# An antibody Fv against a trigger factor C-terminal domain protein

The target was a trigger factor C-terminal domain-containing protein from a marine sediment metagenome.

Target sequence: MTLIVNGEKIEDSIIQQEAERLRPSYEQAFKDMDPKEREAQLLDWSRENVIERVLINQEAKKNDDPIPEAPRARPESSCESSAH

Starting heavy (HC) and light (LC) variable domains, each numbered sequentially: VH: EVQLQQSGAELVKPGASVKLSCKASGYNFLTSYMYWVKQRPGQGPEWIGEIVPIFDERKFNEKFKSKATLTVDKSSSTAYIQLSSLTSEDSAVYYCSSGPRPGGPYRGMEYWGQGTTLTVSS VL: DVVMTQTPKFLLVSAGDRVTITCKASQSVYKRLAWYQQKPGQSPKLLIYYTDKRHTGVPDRFTGSGYGTDFTFTISAVQAEDLAVYFCQQYLGSPYTFGGGTKLEIK

Co-folded model of the target and the binder:
Amino acid sequence: MTLIVNGEKIEDSIIQQEAERLRPSYEQAFKDMDPKEREAQLLDWSRENVIERVLINQEAKKNDDPIPEAPRARPESSCESSAH
Amino acid sequence: EVQLQQSGAELVKPGASVKLSCKASGYNFLTSYMYWVKQRPGQGPEWIGEIVPIFDERKFNEKFKSKATLTVDKSSSTAYIQLSSLTSEDSAVYYCSSGPRPGGPYRGMEYWGQGTTLTVSS
Amino acid sequence: DVVMTQTPKFLLVSAGDRVTITCKASQSVYKRLAWYQQKPGQSPKLLIYYTDKRHTGVPDRFTGSGYGTDFTFTISAVQAEDLAVYFCQQYLGSPYTFGGGTKLEIK
Repeated sequence: MTLIVNGEKIEDSIIQQEAERLRPSYEQAFKDMDPKEREAQLLDWSRENVIERVLINQEAKKNDDPIPEAPRARPESSCESSAH
Repeated sequence: EVQLQQSGAELVKPGASVKLSCKASGYNFLTSYMYWVKQRPGQGPEWIGEIVPIFDERKFNEKFKSKATLTVDKSSSTAYIQLSSLTSEDSAVYYCSSGPRPGGPYRGMEYWGQGTTLTVSS
Repeated sequence: DVVMTQTPKFLLVSAGDRVTITCKASQSVYKRLAWYQQKPGQSPKLLIYYTDKRHTGVPDRFTGSGYGTDFTFTISAVQAEDLAVYFCQQYLGSPYTFGGGTKLEIK
């Protein structure tokens, strides 16, 4: 399912990156849960975290243009840059 | 039945520290946000911060970052707030609140404890 | 921090009246907006989350609407049991912030 936030398409790789950040703690805590159910829960949480981050970044762009820095030339998976 | 049971009222002297507790039952404590809120009489609530037990992740309102320490005991499903260097400005009702995850649109601060009254008096 | 400006601060109404409370956010919080009821001597109770979704067990007379910065909470026909302070709250960005509250009294 394609995730779209205020018209901005979010690449699945961004959601997967968040899931990999959360996975060690989640899988350790729920070793005995059905793996499909556990994966679905992890992705649901990861999707919500990405939605929140994208929404915050979109609003930050409206209110305060970034100070001129090196041009961004890479995908929006970097944790140190504004997402688009 | 979801329940957040908070510890009893505290009367303490300025300069002391206090640790308040919030015991959760009836839902999955690990996969939830646990929030702490301060409310002075006749005022709206103030969000202190959050802890996510399963990830051991915290966020704070900057106003409270040096005042409050948030911890959990996973085995007893209990959250704690420690308030340090108490002054009369810290006198308030303190609430815990919880927002379970995962499951659809996030509901935020869905469940609330009954509150703990803290009085800081000479 | 996102400032939530809630109006009015006080309402005195009769049973059966329609009540409207508004909240204005200093920046967009999209749909991450909740409404709470706090009865005298009690903790807050979630009524509405995600702008317009009623929490389980909340009567149909309570509704919410809005988007972005402008939000409205309505009680279609006030009952005596609705005597409370009502708060809006944004939960998009840290710190989460509440409106100043609306005290509802019934004649």

Nobody measured binding here; every structure and outcome came from a computer prediction.

## Around the target's Trp45

We began with two swaps, HC T31P in CDR-H1 and LC G93F in CDR-L3, and predicted affinity was higher. HC Thr31 had rested against the target's Tyr26, Phe30 and Trp45; in a shifted pose, proline kept Phe30 and Trp45. LC Gly93 had only grazed the target's Ile56, whereas phenylalanine lay against both Ile56 and Glu59. Covering more nonpolar surface plausibly helped, though we could not divide the credit. This candidate became the template, the design on which further swaps were made.

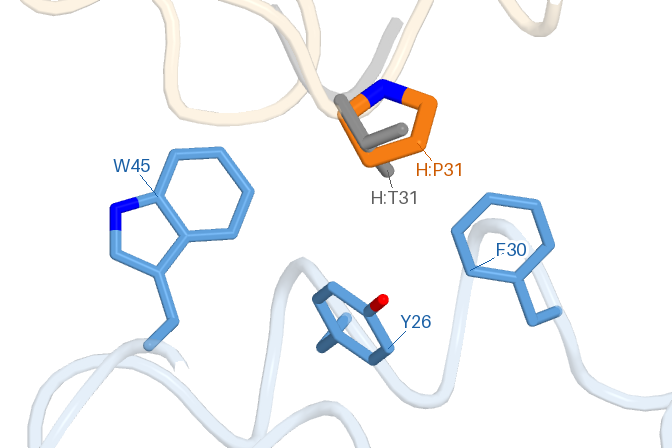
HC T31P beside the target's Tyr26, Phe30 and Trp45, with the old side chain gray, the new one orange and target residues blue. Dashes in these pictures mark polar contacts in a single prediction; the description keeps to bonds found in a majority of the models.

Next came HC Y33L in CDR-H1 with HC R101I in CDR-H3. This candidate ranked far lower, and the model could not place it reliably. Both original residues had touched the target's Trp45, and HC Arg101 had also formed a salt bridge with Asp44. Losing the ring, the charge or both may have undermined the pose.

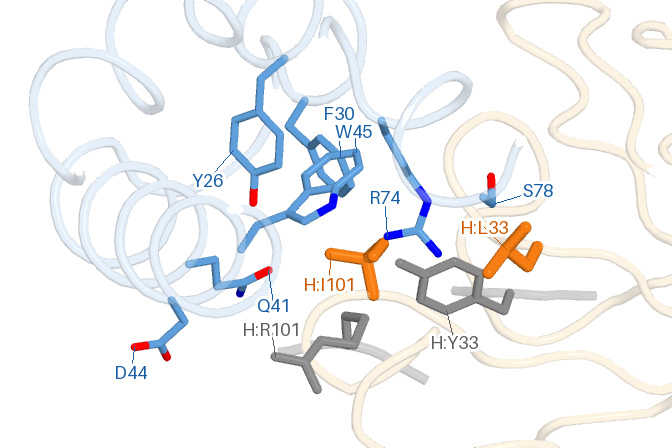
HC R101I and Y33L near the target's Asp44 and Trp45.

Pairing HC F55L in CDR-H2 with LC Y30F in CDR-L1 made binding much less likely, by the model. HC Phe55 had nestled among the target's Leu22, Ser25, Tyr26 and Trp45, but leucine reached only Leu22 and Trp45. Without its hydroxyl, LC position 30 kept the target's Leu55 and lost Asn6. The pose moved too, so these modest trims seemed to disturb more than their own sites.

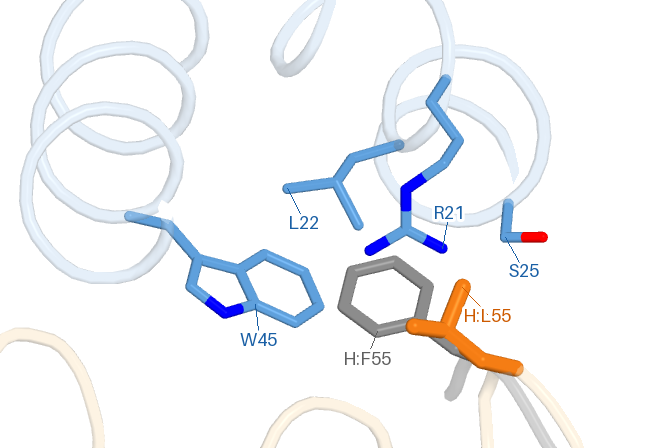
HC F55L near the target's Leu22, Ser25 and Trp45, with the old binder laid onto the new pose.

## The charged contacts and surrounding loops

With LC S28K and LC R32L, both in CDR-L1, predicted affinity was far lower, and no dependable pose emerged. LC Ser28 had made a backbone hydrogen bond with the target's Glu59, while LC Arg32 had paired with Glu48 and Glu52. Leucine could offer those acids no countercharge, which made it a natural suspect, although the lysine may have contributed.

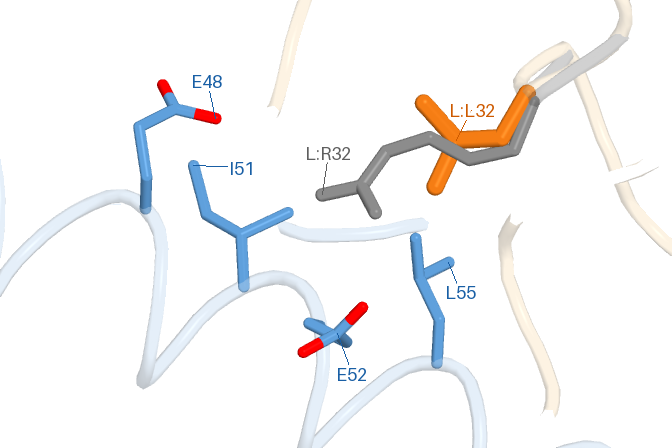
LC R32L near the target's Glu48 and Glu52, with the variant laid onto the earlier pose.

HC E57A, alone in CDR-H2, ranked far lower. The glutamate had formed a salt bridge with the target's Arg21, and with alanine the model lost confidence in the pose. Because nothing else was swapped, this was good evidence that the ion pair helped position the antibody.

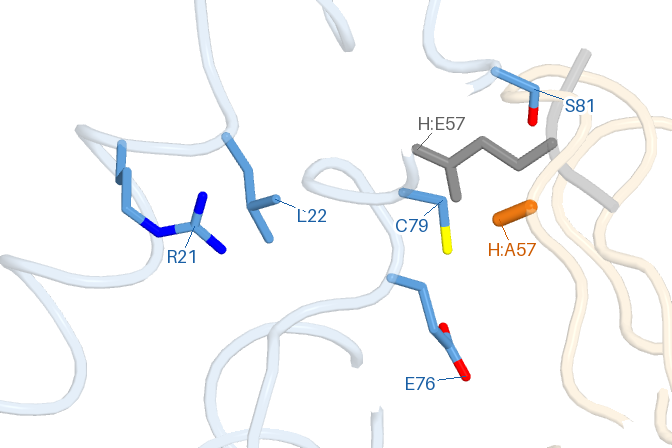
HC E57A near the target's Arg21 and Leu22.

The candidate carrying HC G103R in CDR-H3 and LC L92Y in CDR-L3 was much less likely to bind, by the model, and its placement was uncertain. The glycine's backbone had hydrogen-bonded to the target's Asp44, and the leucine had sat against Leu55 and Ile56. Both replacements were bulkier, so crowding was one possible explanation.

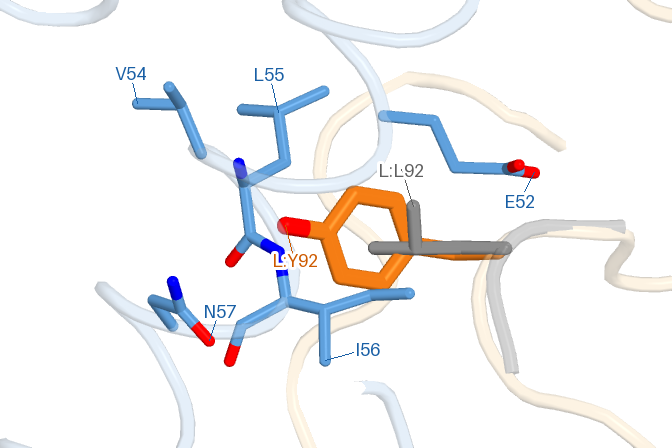
LC L92Y near the target's Leu55 and Ile56, with the variant laid onto the earlier pose.

For HC Y106P in CDR-H3 with LC R32V, predicted affinity was far lower, again without a trustworthy pose. HC Tyr106 had only brushed the target's Glu48 and Glu52, but LC Arg32 had been salt-bridged to them. Valine removed that charge, and proline may also have bent the heavy-chain loop.

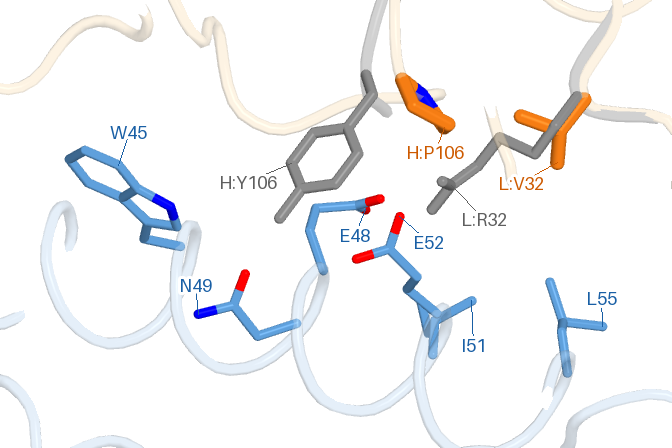
HC Y106P and LC R32V near the target's Glu48 and Glu52, with the variant laid onto the earlier pose.

Then came HC N28G in CDR-H1, which ranked far lower. Asparagine had leaned on the target's Phe30, and glycine made no lasting contact. As the pose shifted, HC Pro102 and Gly103 lost their contacts around the target's Gln41 and Asp44. The asparagine may therefore have steadied the whole arrangement, through its contact or through loop shape.

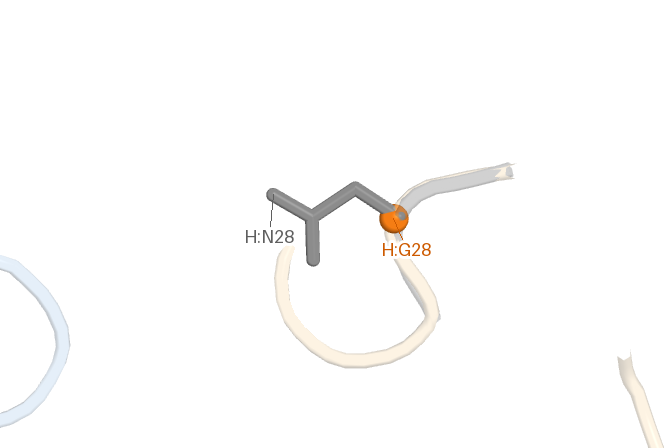
HC N28G, with the old binder laid onto the new pose and no target residue near enough to draw.

## The aromatic patch and its neighbours

HC Y33F with LC S28R left predicted affinity about unchanged, so the template stayed. Phenylalanine touched the target's Trp45 as tyrosine had, suggesting that the hydroxyl was dispensable. Arginine kept the backbone bond to the target's Glu59 and added salt bridges with Glu59 and Glu69, but it also approached the positive Lys62. Attraction and repulsion may have cancelled.

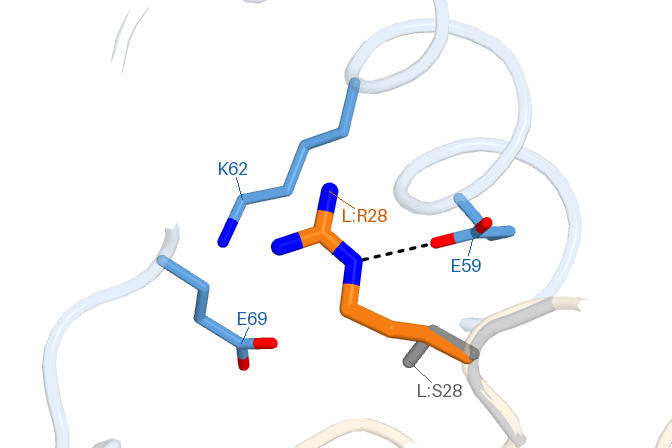
LC S28R among the target's Glu59, Lys62 and Glu69, with the old binder laid onto the new pose.

Combining HC F55I with LC S28K gave a much lower predicted affinity. Isoleucine, like leucine before it, lost the target's Ser25 and Tyr26. Lysine gave up the backbone bond to Glu59 and sat near the target's Lys62, without the compensating salt bridges that arginine had found. The pose moved, and either swap could have been responsible.

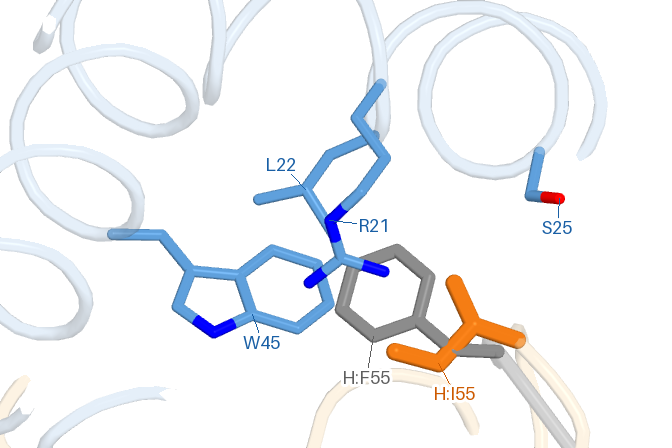
HC F55I near the target's Leu22, Ser25 and Trp45, with the old binder laid onto the new pose.

With HC R101K alone, the antibody was far less likely to bind, by the model. Lysine still touched the target's Trp45 and Glu48, but the salt bridge to Asp44 disappeared and the pose shifted. Positive charge was evidently insufficient; arginine's reach and broad, flat guanidinium group probably mattered.

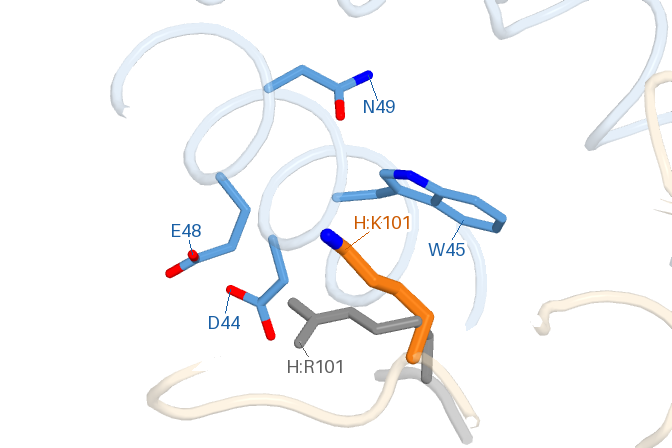
HC R101K near the target's Asp44, Trp45 and Glu48.

The swap HC I54V in CDR-H2 ranked higher. Isoleucine had touched the target's Tyr26, Ala29 and Phe30; valine kept only Tyr26, while HC Leu30 gained contact with Phe30. Perhaps the smaller side chain let neighbouring loops settle more comfortably, though the contacts alone did not establish that. Valine entered the template.

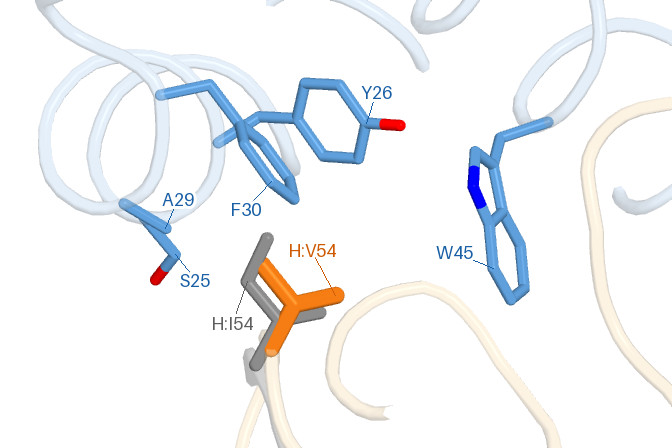
HC I54V beside the target's Tyr26, Ala29 and Phe30.

Predicted affinity was higher with HC G99S and HC G108A, both in CDR-H3. Neither position held a steady target contact, before or after. Yet the pose shifted: HC Arg107 gained a salt bridge with the target's Glu52, and LC Tyr30 hydrogen-bonded to the backbone of Glu59, while HC Pro102 and Gly103 let go of Asp44. Replacing flexible glycines may have favored a better-fitting loop shape. Both swaps were carried forward, their separate effects unknown.

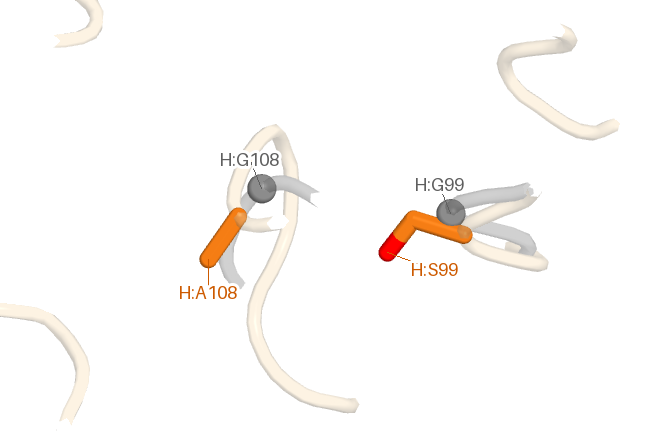
HC G99S and G108A, with the old binder laid onto the new pose and no target residue near enough to draw.

HC P31I together with HC V54I ranked far lower. HC position 31 traded the target's Tyr26 for Trp45, and the restored HC Ile54 spread onto Ser25 and Ala29. Meanwhile, HC Leu30 lost the target's Phe30, the contact that had arrived with valine. That fitted a preference for compact residues here, although the swaps were not separated.

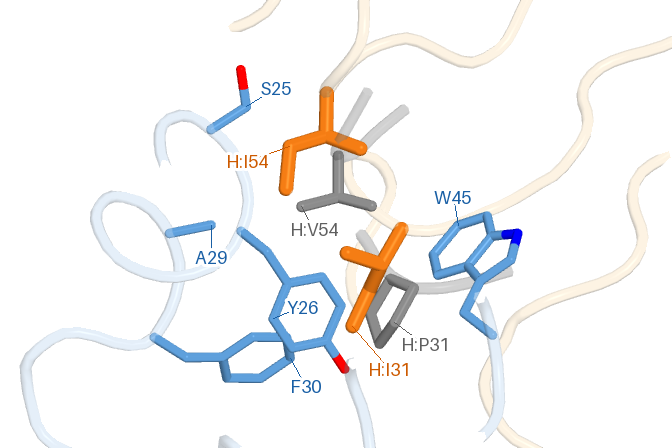
HC V54I and P31I near the target's Tyr26, Ala29, Phe30 and Trp45.

By the model, HC F55H made binding much less likely. Histidine retained phenylalanine's contacts with the target's Leu22, Tyr26 and Trp45, and it hydrogen-bonded to Ser25. A polar ring, however, pays a price for leaving water. Taken with leucine and isoleucine, this suggested that the site wanted a side chain both aromatic and nonpolar.

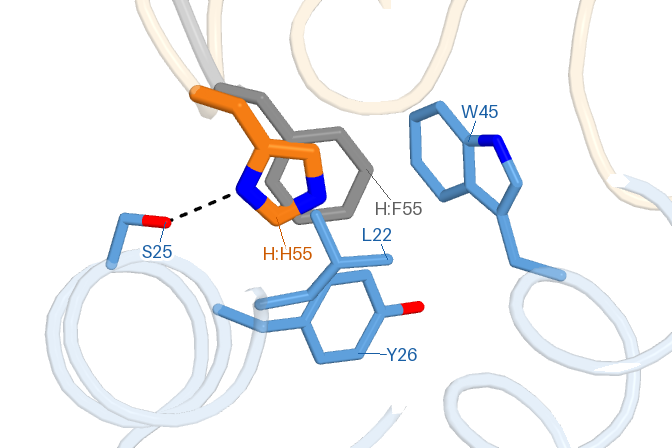
HC F55H among the target's Leu22, Ser25, Tyr26 and Trp45.

## The light chain along the acidic helix

For LC R32Y combined with HC F55Q, predicted affinity was far lower. In a shifted pose, tyrosine abandoned the target's Glu48 and Glu52 for Ala73 and the backbone of Arg74. Glutamine hydrogen-bonded to the backbone of the target's Leu22 but lost Ser25 and Tyr26. The new hydrogen bonds apparently could not replace the charge pairing and aromatic fit.

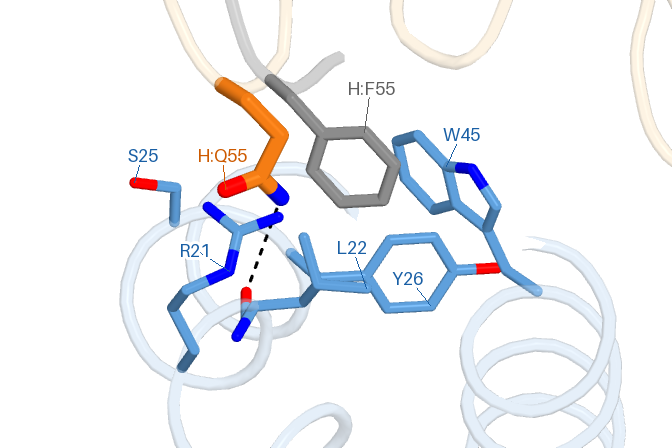
HC F55Q near the target's Leu22, Ser25, Tyr26 and Trp45.

The candidate with LC Y30D and LC R32H ranked lower. Aspartate surrendered tyrosine's contacts with the target's Asn6 and Leu55 and put a negative charge beside Glu59. Histidine touched Leu55 but made no salt bridge with Glu48 or Glu52. Both swaps plausibly made the loop a poorer partner for this acidic surface.

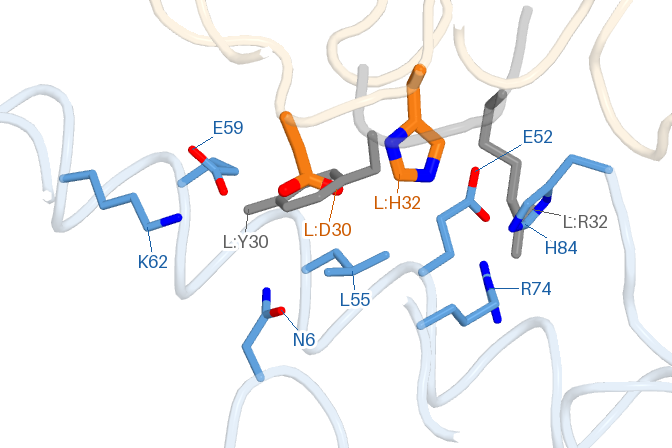
LC Y30D and R32H near the target's Asn6, Glu52, Leu55 and Glu59.

LC Y50H in CDR-L2 ranked about the same as the template and was not kept. Neither tyrosine nor histidine made a persistent target contact, which probably explained the tolerance.

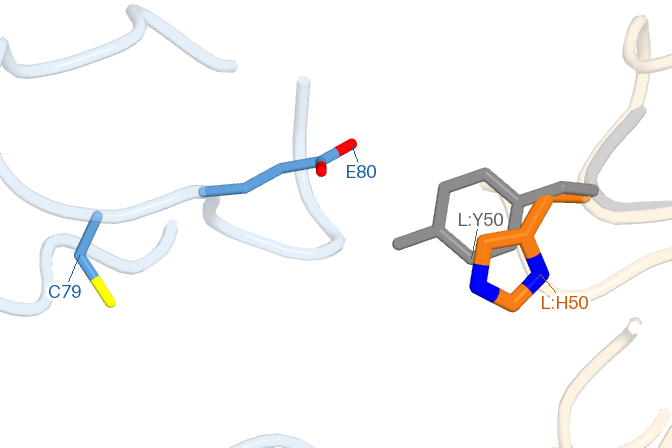
LC Y50H near the target's Cys79 and Glu80.

## What the target wanted

The best design carried HC T31P, I54V, G99S and G108A with LC G93F. It ranked far higher than the start, and its predicted interface was confident.

Final sequences: VH: EVQLQQSGAELVKPGASVKLSCKASGYNFLPSYMYWVKQRPGQGPEWIGEIVPVFDERKFNEKFKSKATLTVDKSSSTAYIQLSSLTSEDSAVYYCSSSPRPGGPYRAMEYWGQGTTLTVSS VL: DVVMTQTPKFLLVSAGDRVTITCKASQSVYKRLAWYQQKPGQSPKLLIYYTDKRHTGVPDRFTGSGYGTDFTFTISAVQAEDLAVYFCQQYLFSPYTFGGGTKLEIK

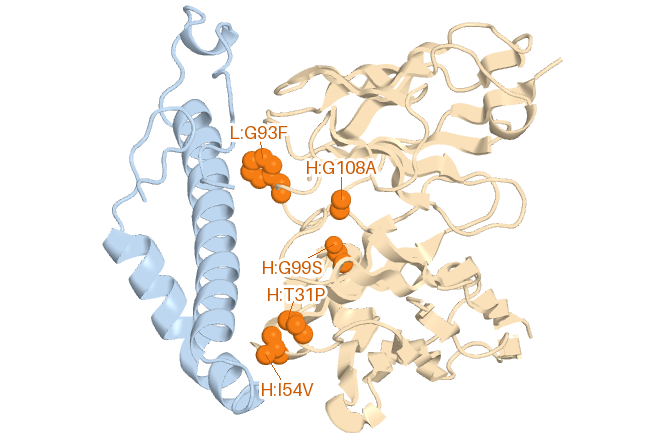
The whole final complex, with the target pale blue, the binder pale orange and side chains that differ from the start as orange spheres.

Around the target's Leu22, Tyr26, Phe30 and Trp45, the predictions favored a close, largely nonpolar fit: phenylalanine at HC 55, an aromatic ring at HC 33, and compact HC Val54 and Pro31, with HC Asn28 retained at the edge.

They also favored matched charges, with HC Glu57 facing the target's Arg21, HC Arg101 facing Asp44, and LC Arg32 facing Glu48 and Glu52. HC Arg107 joined at Glu52 once CDR-H3 carried Ser99 and Ala108. Over the target's Leu55, Ile56 and Glu59, the preferred design placed LC Tyr30, Leu92 and Phe93.

The clearest things to avoid, each tested alone, were alanine at HC 57, lysine at HC 101, histidine at HC 55 and glycine at HC 28. Paired swaps also argued against any of the tested replacements for LC Arg32, and against an acid beside the target's Glu59. Throughout, the predictions favored the right shape and charge at these positions over simply adding contacts.